# Sixteen variants of a nanobody against a Nudix hydrolase domain-containing protein

The target is the Nudix hydrolase domain-containing protein from Flavobacteriales bacterium; the sequence may be one domain of it.

Target sequence: MRKDIHIPKVEGVSMAVVKETDNVDAEWGVYLINHKTVELKNIIVASKGYGNINDEEIKTSTLRHFHDEVGANSFQKIEKIMPDVFGLNNEYMLTFYIDGVIHDRKYIFVPDSVLEDNLIQIPLVERPGILIR

The binder is a nanobody, numbered here sequentially along the chain rather than by an antibody scheme.

Starting design, the first reference: QVQLQESGGGLEQPGGSLRLSCATSGVDFDILGQGWYRQAPGKQRELVATFVTDDKTIYADFVEGRFTISRDNAKNTVYLQMNGLRPEDTAVYYCHALIDWIVTEDFGFYWGQGTQVTVSS

Backbone model:
């Protein structure tokens, strides 16, 4: 919060951690969800995990993802995510453009927020998951 | 602790050229993306050109091949070569960067203060 951040408010664009199959060893994915009636262009996502597990500080590598567009009322899988990291802060930095205007937003899945008891049906994706609106 | 400083703006004639520079100062960071935006009076700030990965750049359609973004990673500096300038290119040009701090855990977004480009008619 000491960095100078001039970000327009981002509404109608969510991130979710989604359980992709029904079995006990299901794979999980991180999804960008566009609830708007307009498409998003030139989507850039940077992601990293950080925090403490068993009193050890952990920081994952930073990953970068690019997508040309995500249509209105649509979604895009960004990356696979392993349960091993659910105990970390999993930070996603999103940038996209609407009509050439840049939009930036951070999404943070806080430690242990991805729990079976917290799963909901994720809009549009229609799979169980954890949503940050 | 990071500052972006634009330079190289000025007054030019139509068809002229300018080269903008954006130097990033600070320590212990990686630049994940950096580029140029412009804002004319009464308009929203719009993309001109940006690096989105090491190998990928995006140009706005109005650039029409006239501008070229480049960088010198040793100097933490990104450039915009502007050729074939037109009166409608008149705007304040801003540098924007996405920063990954090596020491801290956060990402950060940064804007420069802008440099004026004016193309006379």
């Amino acid at each position: 919060m000491r960095k100078d951040i001039h970000i327009p408010k981002v509404e109608g664009v969510s991130m979710a951690v989604v359980k992709e199959t029904d079995n006990v060893d299901a794979e999980w994915g991180v999804y960008l969800i566009n609830h708007k009636t307009v498409e998003l262009k030139n989507i850039i996502v940077a992601s990293k995990g950080y925090g403490n597990i068993n009193d050890e500080e952990i920081k994952t590598s930073t990953l970068r993802h690019f997508h040309d567009e995500v249509g209105a009322n649509s979604f895009q899988k960004i990356e696979k995510i392993m349960p091993d990291v659910f105990g970390l802060n999993n930070e996603y930095m999103l940038t996209f453009y609407i009509d050439g205007v840049i939009h930036d937003r951070k999404y943070i899945f806080v430690p242990d927020s991805v729990l079976e008891d917290n799963l909901i049906q994720i809009p549009l994706v229609e799979r169980p998951g954890i949503l940050i609106r | 602790q990071v500052q972006l400083q634009e330079s190289g703006g000025g007054l030019e004639q139509p068809g002229g050229s300018l080269r903008l520079s954006c130097a990033t100062s600070g320590v212990d960071f990686d630049i994940l993306g950096q580029g140029w935006y412009r804002q004319a009076p009464g308009k929203q700030r719009e993309l001109v050109a940006t690096f989105v990965t090491d190998d990928k750049t995006i140009y706005a359609d109005f650039v029409e091949g006239r501008f070229t973004i480049s960088r010198d990673n040793a100097k933490n500096t990104v450039y915009l070569q502007m050729n074939g300038l037109r009166p409608e290119d008149t705007a304040v040009y801003y540098c924007h960067a996405l920063i990954d701090w090596i020491v801290t855990e956060d990402f950060g977004f940064y804007w420069g203060q802008g440099t004026q480009v004016t193309v006379s008619s």

The structures and the outcomes described here are all computed by a structure prediction model; no assay has measured any of them.

## Variant 1: L to S at position 98

This change, in CDR3, was far inferior to the reference by the score, and it was not kept. In the reference, the binder's L98 lay against M93 of the target, one greasy side chain on another. With S98 the model could not settle on a placement for the complex, so there were no new contacts to read. The likely reason is that serine is small and polar, and offers M93 little hydrophobic surface.

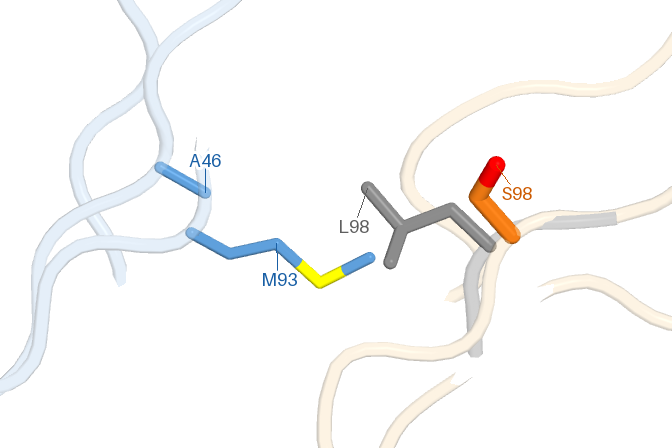
Position 98 of the binder with the change L to S, near target residues A46 and M93; the old side chain is gray, the new one orange and the target blue. Only one of the repeated predictions is pictured each time, with dashes for its possible hydrogen bonds; the text goes by what most predictions agree on, which may be fewer bonds.

## Variant 2: K to F at position 56

Here the change was in CDR2, and predicted affinity fell by a large margin, so K56 stayed in the reference. The long, positively charged side chain of K56 had rested on the target's F66. Phenylalanine might have been expected to stack on another aromatic ring, yet the model gave no trustworthy placement for this variant. The contacts do not explain why, though the loss of the positive charge may have mattered.

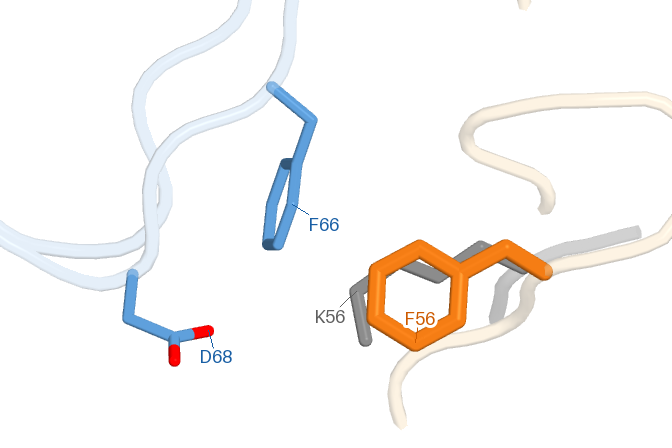
The change K to F at binder position 56, with target residues F66 and D68.

## Variant 3: F to H at position 107, with F to L at position 109

Two CDR3 changes were made together, and the variant was much less likely to bind, by the model. Neither was adopted. F107 had been the most heavily engaged residue of the loop: its side chain covered A46, S47, K48, T62, E91 and M93 of the target, while its backbone hydrogen-bonded to E91 and K106. F109 sat against M93 and D104. No reliable arrangement came back for the pair. Histidine is more polar than phenylalanine and leucine lacks the aromatic ring, so either change could have cost packing, but this variant cannot say which did the damage.

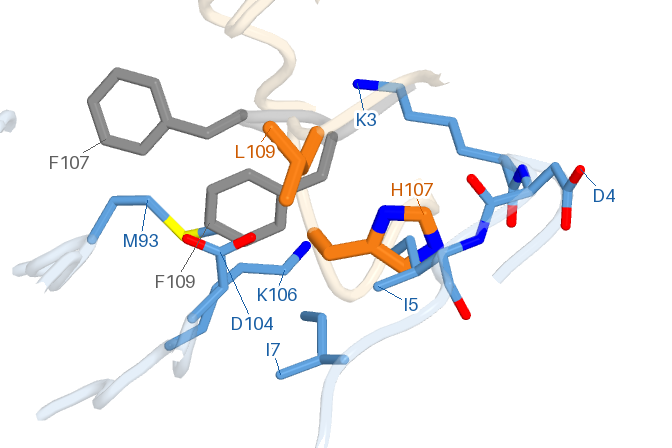
The changes F to H at position 107 and F to L at position 109, laid onto the earlier design's pose, with target residues K3, D4, I5, I7, M93, D104 and K106.

## Variant 4: D to S at position 100, with Y to R at position 110

Computed binding went down sharply with this CDR3 pair, and the reference was unchanged. D100 had formed a salt bridge with the target's K48 and a hydrogen bond to T62; Y110 had leaned on K3. The model reached no dependable placement with S100 and R110. Serine cannot supply the negative charge that paired with K48, and arginine brings a positive charge towards K3. Both are plausible causes, and the two were not separated.

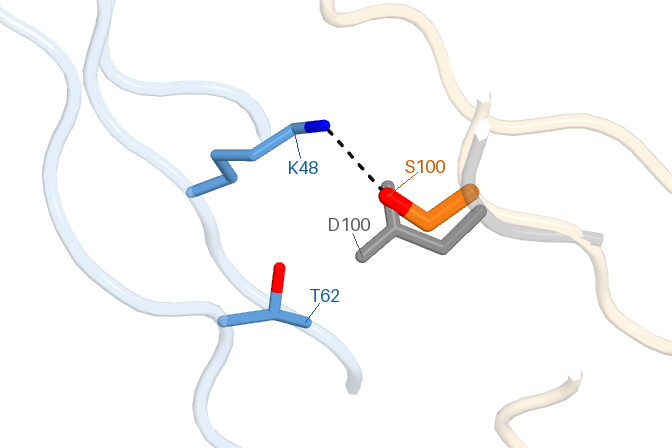
The change D to S at binder position 100, with target residues K48 and T62.

## Variant 5: L to P at position 98

Position 98 came up again, this time with proline, and the modelled interface deteriorated, though less severely than with serine. L98 was retained. P98 still lay against M93, so that contact alone does not account for the drop. Elsewhere, D100 gained packing on K48, while the backbone of D106 lost its hydrogen bond to the same lysine. Proline is rigid, and it may have shifted the loop slightly; that is an inference.

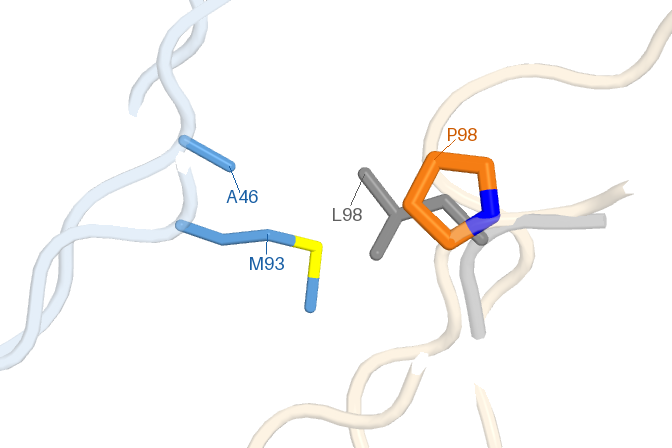
The change L to P at binder position 98, with target residues A46 and M93.

## Variant 6: I to L at position 58, with G to D at position 108

One change fell in CDR2 and the other in CDR3, and together they were inferior by the score. Neither went forward. I58 had packed on N42 and F66 of the target; L58 kept N42 but lost F66. G108 had no steady partner, and D108 made only slight contact with M93 and K106. The lost packing on F66 may have contributed, since leucine carries its bulk differently from isoleucine, but the aspartate arrived at the same time and the blame cannot be divided.

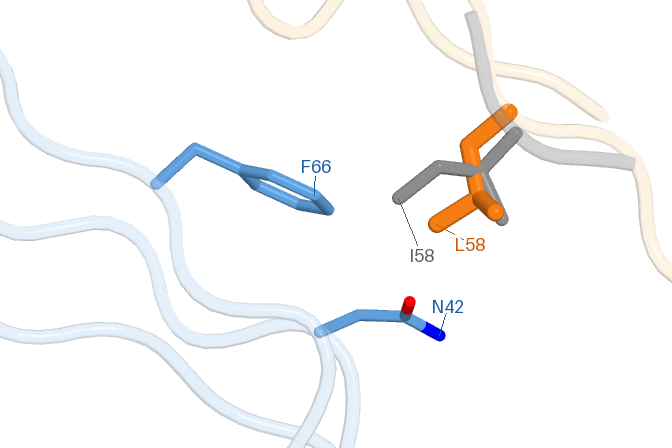
The change I to L at binder position 58, with target residues N42 and F66.

## Variant 7: F to Y at position 109

This was a single change in CDR3, adding just one hydroxyl group, and predicted affinity fell steeply. F109 stayed. In the reference its ring had packed on the target's M93 and D104. With Y109 the model lost confidence in how the two proteins fit together. A plausible reading is that this spot has no good place for the extra polar group, even though the aromatic ring itself was preserved.

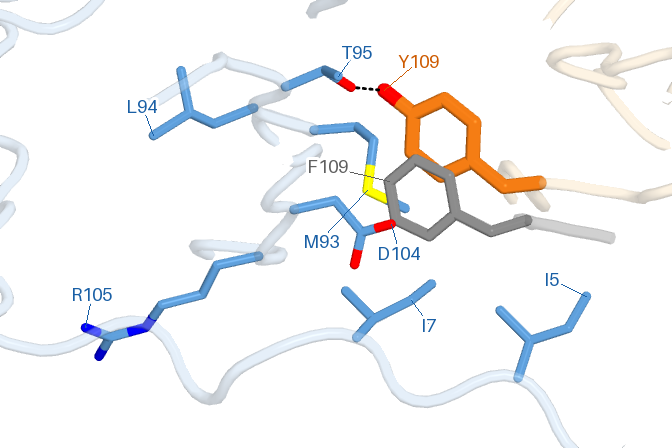
The change F to Y at binder position 109, with target residues I5, I7, M93, L94, T95, D104 and R105.

## Variant 8: W to E at position 101

With this CDR3 change the variant was superior to the reference by the score, so E101 was carried forward. The contacts would not have suggested it. W101 had given a backbone hydrogen bond to K59, and its large side chain made no listed packing with the target. E101 only grazed K48, and the backbone hydrogen bond from D106 to K48 disappeared as well. On paper, then, the interface lost contacts. One possible reason for the gain is charge: a glutamate suits a neighborhood containing the target's lysines K48 and K59.

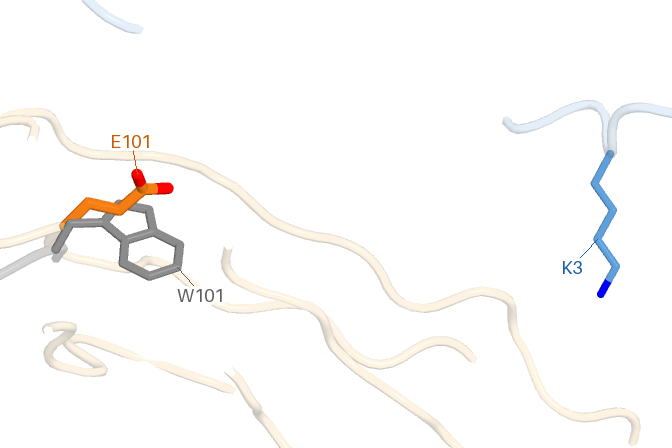
The change W to E at binder position 101, with target residue K3.

## Variant 9: D to S at position 106

Now measured against the reference carrying E101, this CDR3 change made the design more likely to bind, by the model. S106 joined E101 in the reference. D106 had been in a mixed position: it formed a salt bridge with the target's K106, but its negative charge also sat close to that of E91. S106 hydrogen-bonded to both residues. The inference is that a small, neutral, polar side chain removed the repulsion with E91 while still satisfying K106.

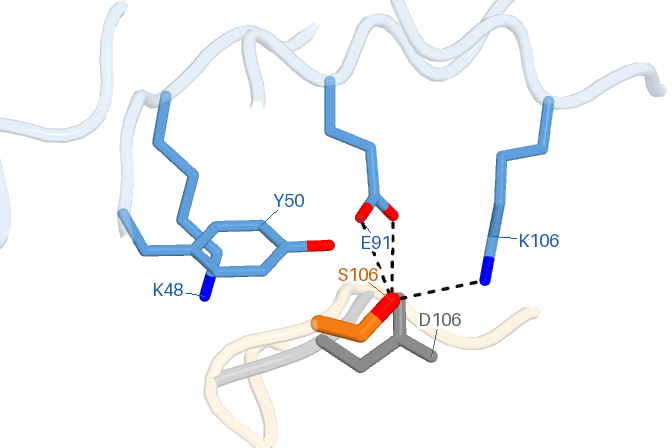
The change D to S at binder position 106, with target residues K48, Y50, E91 and K106.

## Variant 10: L to I at position 32, with F to L at position 109

This pair joined a CDR1 change to another CDR3 change at position 109, and computed binding went down by a large amount. Both were dropped. L32 had packed on T62 and hydrogen-bonded through its backbone to R64; I32 kept the backbone bond but packed on R64 instead. F109 had covered M93, D104 and R105, and L109 no longer reached R105. In addition, H96 lost both its packing on I102 and its hydrogen bond to D104. Leucine's lack of an aromatic ring may explain the smaller footprint at 109, but the two changes were not tested apart.

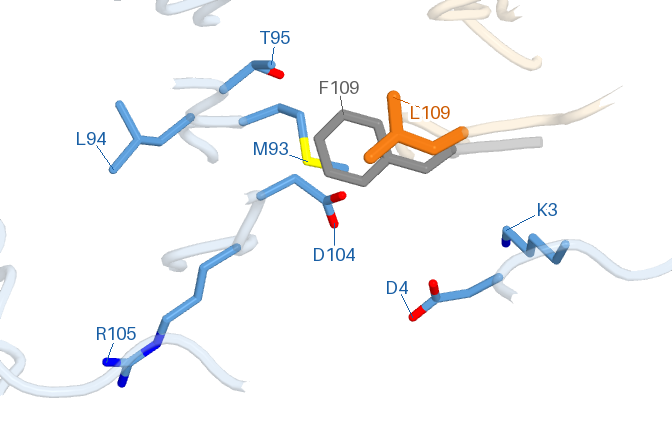
The change F to L at binder position 109, with target residues K3, D4, M93, L94, T95, D104 and R105.

## Variant 11: K to E at position 56

Reversing the charge at this CDR2 position gave an inferior variant by the score, and K56 remained. K56 had packed on F66 of the target, whereas E56 held no steady contact at all. F109 also lost its packing on R105. Glutamate is shorter than lysine and opposite in charge, which probably left it unable to replace the lysine over F66.

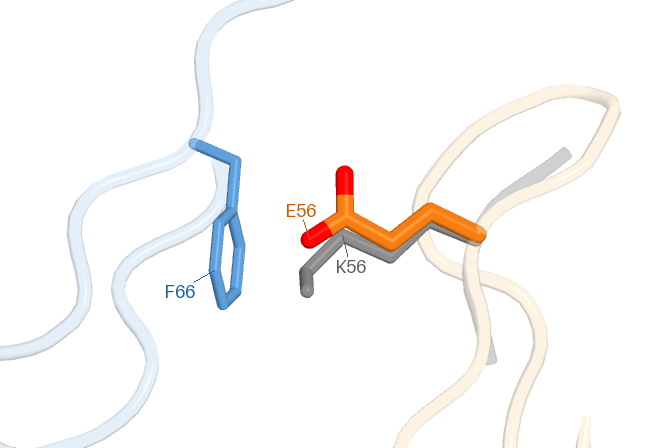
The change K to E at binder position 56, with target residue F66.

## Variant 12: D to Y at position 100

For this CDR3 change, tested alone, the modelled interface deteriorated badly, and D100 was kept. The aspartate had its salt bridge with K48 and its hydrogen bond to T62. Y100 left the model without a confident arrangement. Tyrosine can hydrogen-bond, but it is bulky and carries no negative charge to pair with K48, which is the simplest explanation.

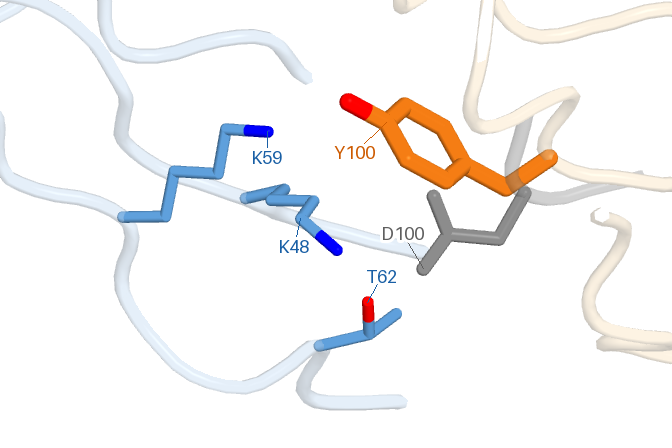
The change D to Y at binder position 100, with target residues K48, K59 and T62.

## Variant 13: I to L at position 102

Predicted affinity was essentially level after this CDR3 change, and the reference kept I102. The isoleucine had only skimmed K59 of the target, and the leucine did the same. Two hydrophobic side chains of equal size, at a position with so little contact, would be expected to make little difference.

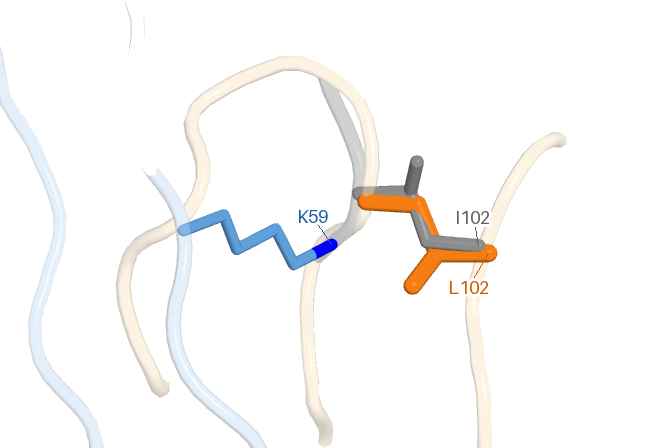
The change I to L at binder position 102, with target residue K59.

## Variant 14: K to R at position 56, with F to M at position 107

This pair, one change in CDR2 and one in CDR3, was far superior to the reference by the score, and both were carried forward. R56 packed on F66 just as K56 had. M107 kept F107's packing on A46, S47, K48, E91 and M93, and its backbone hydrogen bonds to E91 and K106, but gave up T62. The contact pattern therefore barely moved and does not explain so large a gain. Arginine preserves the positive charge, and methionine is a flexible hydrophobic side chain that may fit the pocket more easily. Which of them mattered more is unknown.

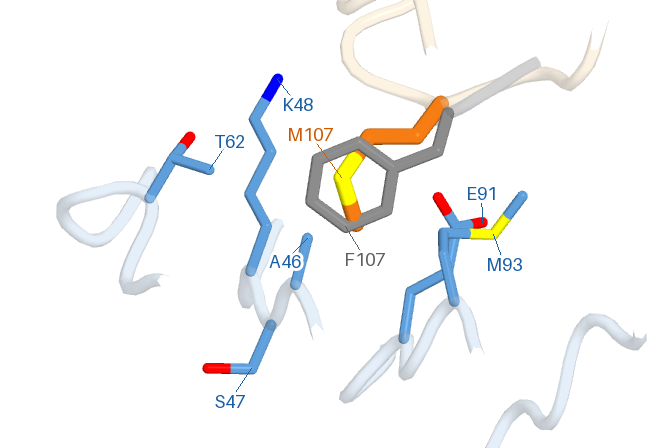
The change F to M at binder position 107, with target residues A46, S47, K48, T62, E91 and M93.

## Variant 15: L to V at position 98

A third substitution at position 98 left computed binding about where it was, so L98 stayed. V98 still packed on M93. Nearby, F109 gained packing on K106, while D100 lost its hydrogen bond to T62. Valine is smaller than leucine but still hydrophobic, which probably explains why it was tolerated when serine was not.

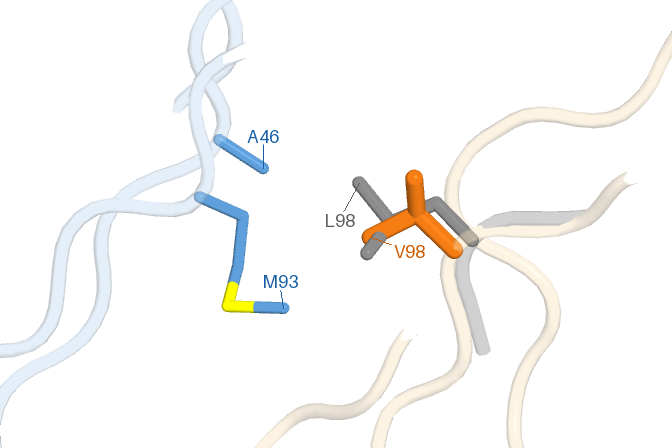
The change L to V at binder position 98, with target residues A46 and M93.

## Variant 16: T to V at position 50

In CDR2, this change made no real difference to how likely the design was to bind, by the model, and T50 was kept. Threonine had brushed against Y97 of the target, and valine did likewise. The two side chains are similar in shape, and swapping a hydroxyl for a methyl group seems to matter little where contact is this light.

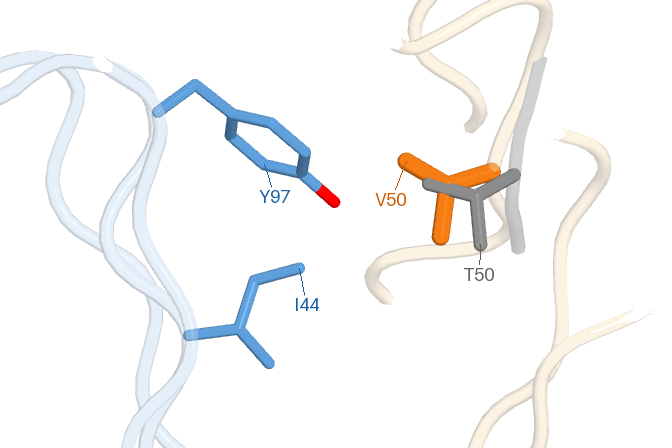
The change T to V at binder position 50, with target residues I44 and Y97.

## The final design

The best design overall was the one reached at variant 14, with W to E at 101, D to S at 106, K to R at 56 and F to M at 107. By the score it was far superior to the starting design, and the model was confident in its interface.

Final design: QVQLQESGGGLEQPGGSLRLSCATSGVDFDILGQGWYRQAPGKQRELVATFVTDDRTIYADFVEGRFTISRDNAKNTVYLQMNGLRPEDTAVYYCHALIDEIVTESMGFYWGQGTQVTVSS

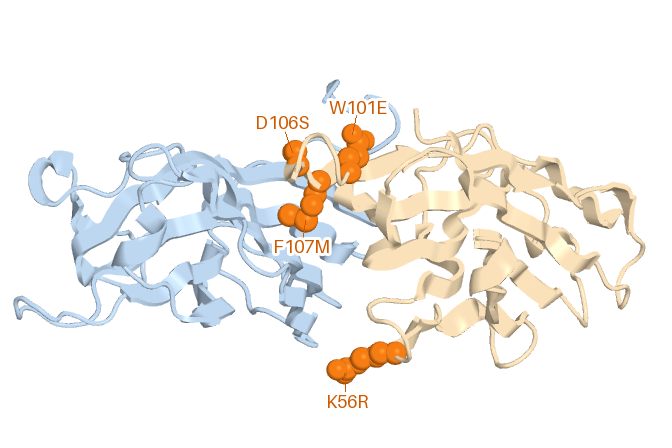
The whole final complex, with the target in pale blue, the binder in pale orange and the side chains that differ from the start as orange spheres.

## What this target wants from a binder

The predictions favor a CDR3 that carries most of the interface, with CDR2 supporting it over F66.

At position 98, they favor a hydrophobic side chain against the target's M93. Leucine and valine scored alike, proline was worse, and serine was much worse. At position 100, they favor aspartate, which pairs with K48; tyrosine failed alone, and serine failed alongside another change. At position 109, they favor phenylalanine over M93 and D104. Tyrosine was poor by itself, while leucine was seen only in poor pairs, so the case against it is weaker.

At position 107, a large hydrophobic side chain appears to suit the surface formed by A46, S47, K48, E91 and M93. Methionine did well and histidine badly, but each came with a partner. At position 106, a small neutral residue that can hydrogen-bond is favored beside E91 and K106, where aspartate sat too near a like charge. At position 101, glutamate was preferred to tryptophan, perhaps because lysines are nearby.

In CDR2, position 56 favors a long, positively charged side chain on F66. Lysine served, arginine was part of the largest gain, and both glutamate and phenylalanine lost ground. Isoleucine at 58 is the safer choice, though leucine was tried only with a second change. Positions 50 and 102 touch the target lightly, and the conservative swaps tried there changed little.

What to avoid, then, is a polar replacement where the binder meets M93, the loss of the negative charge facing K48, and an acidic side chain crowding E91. All of this is what the model favors, and it remains to be tested at the bench.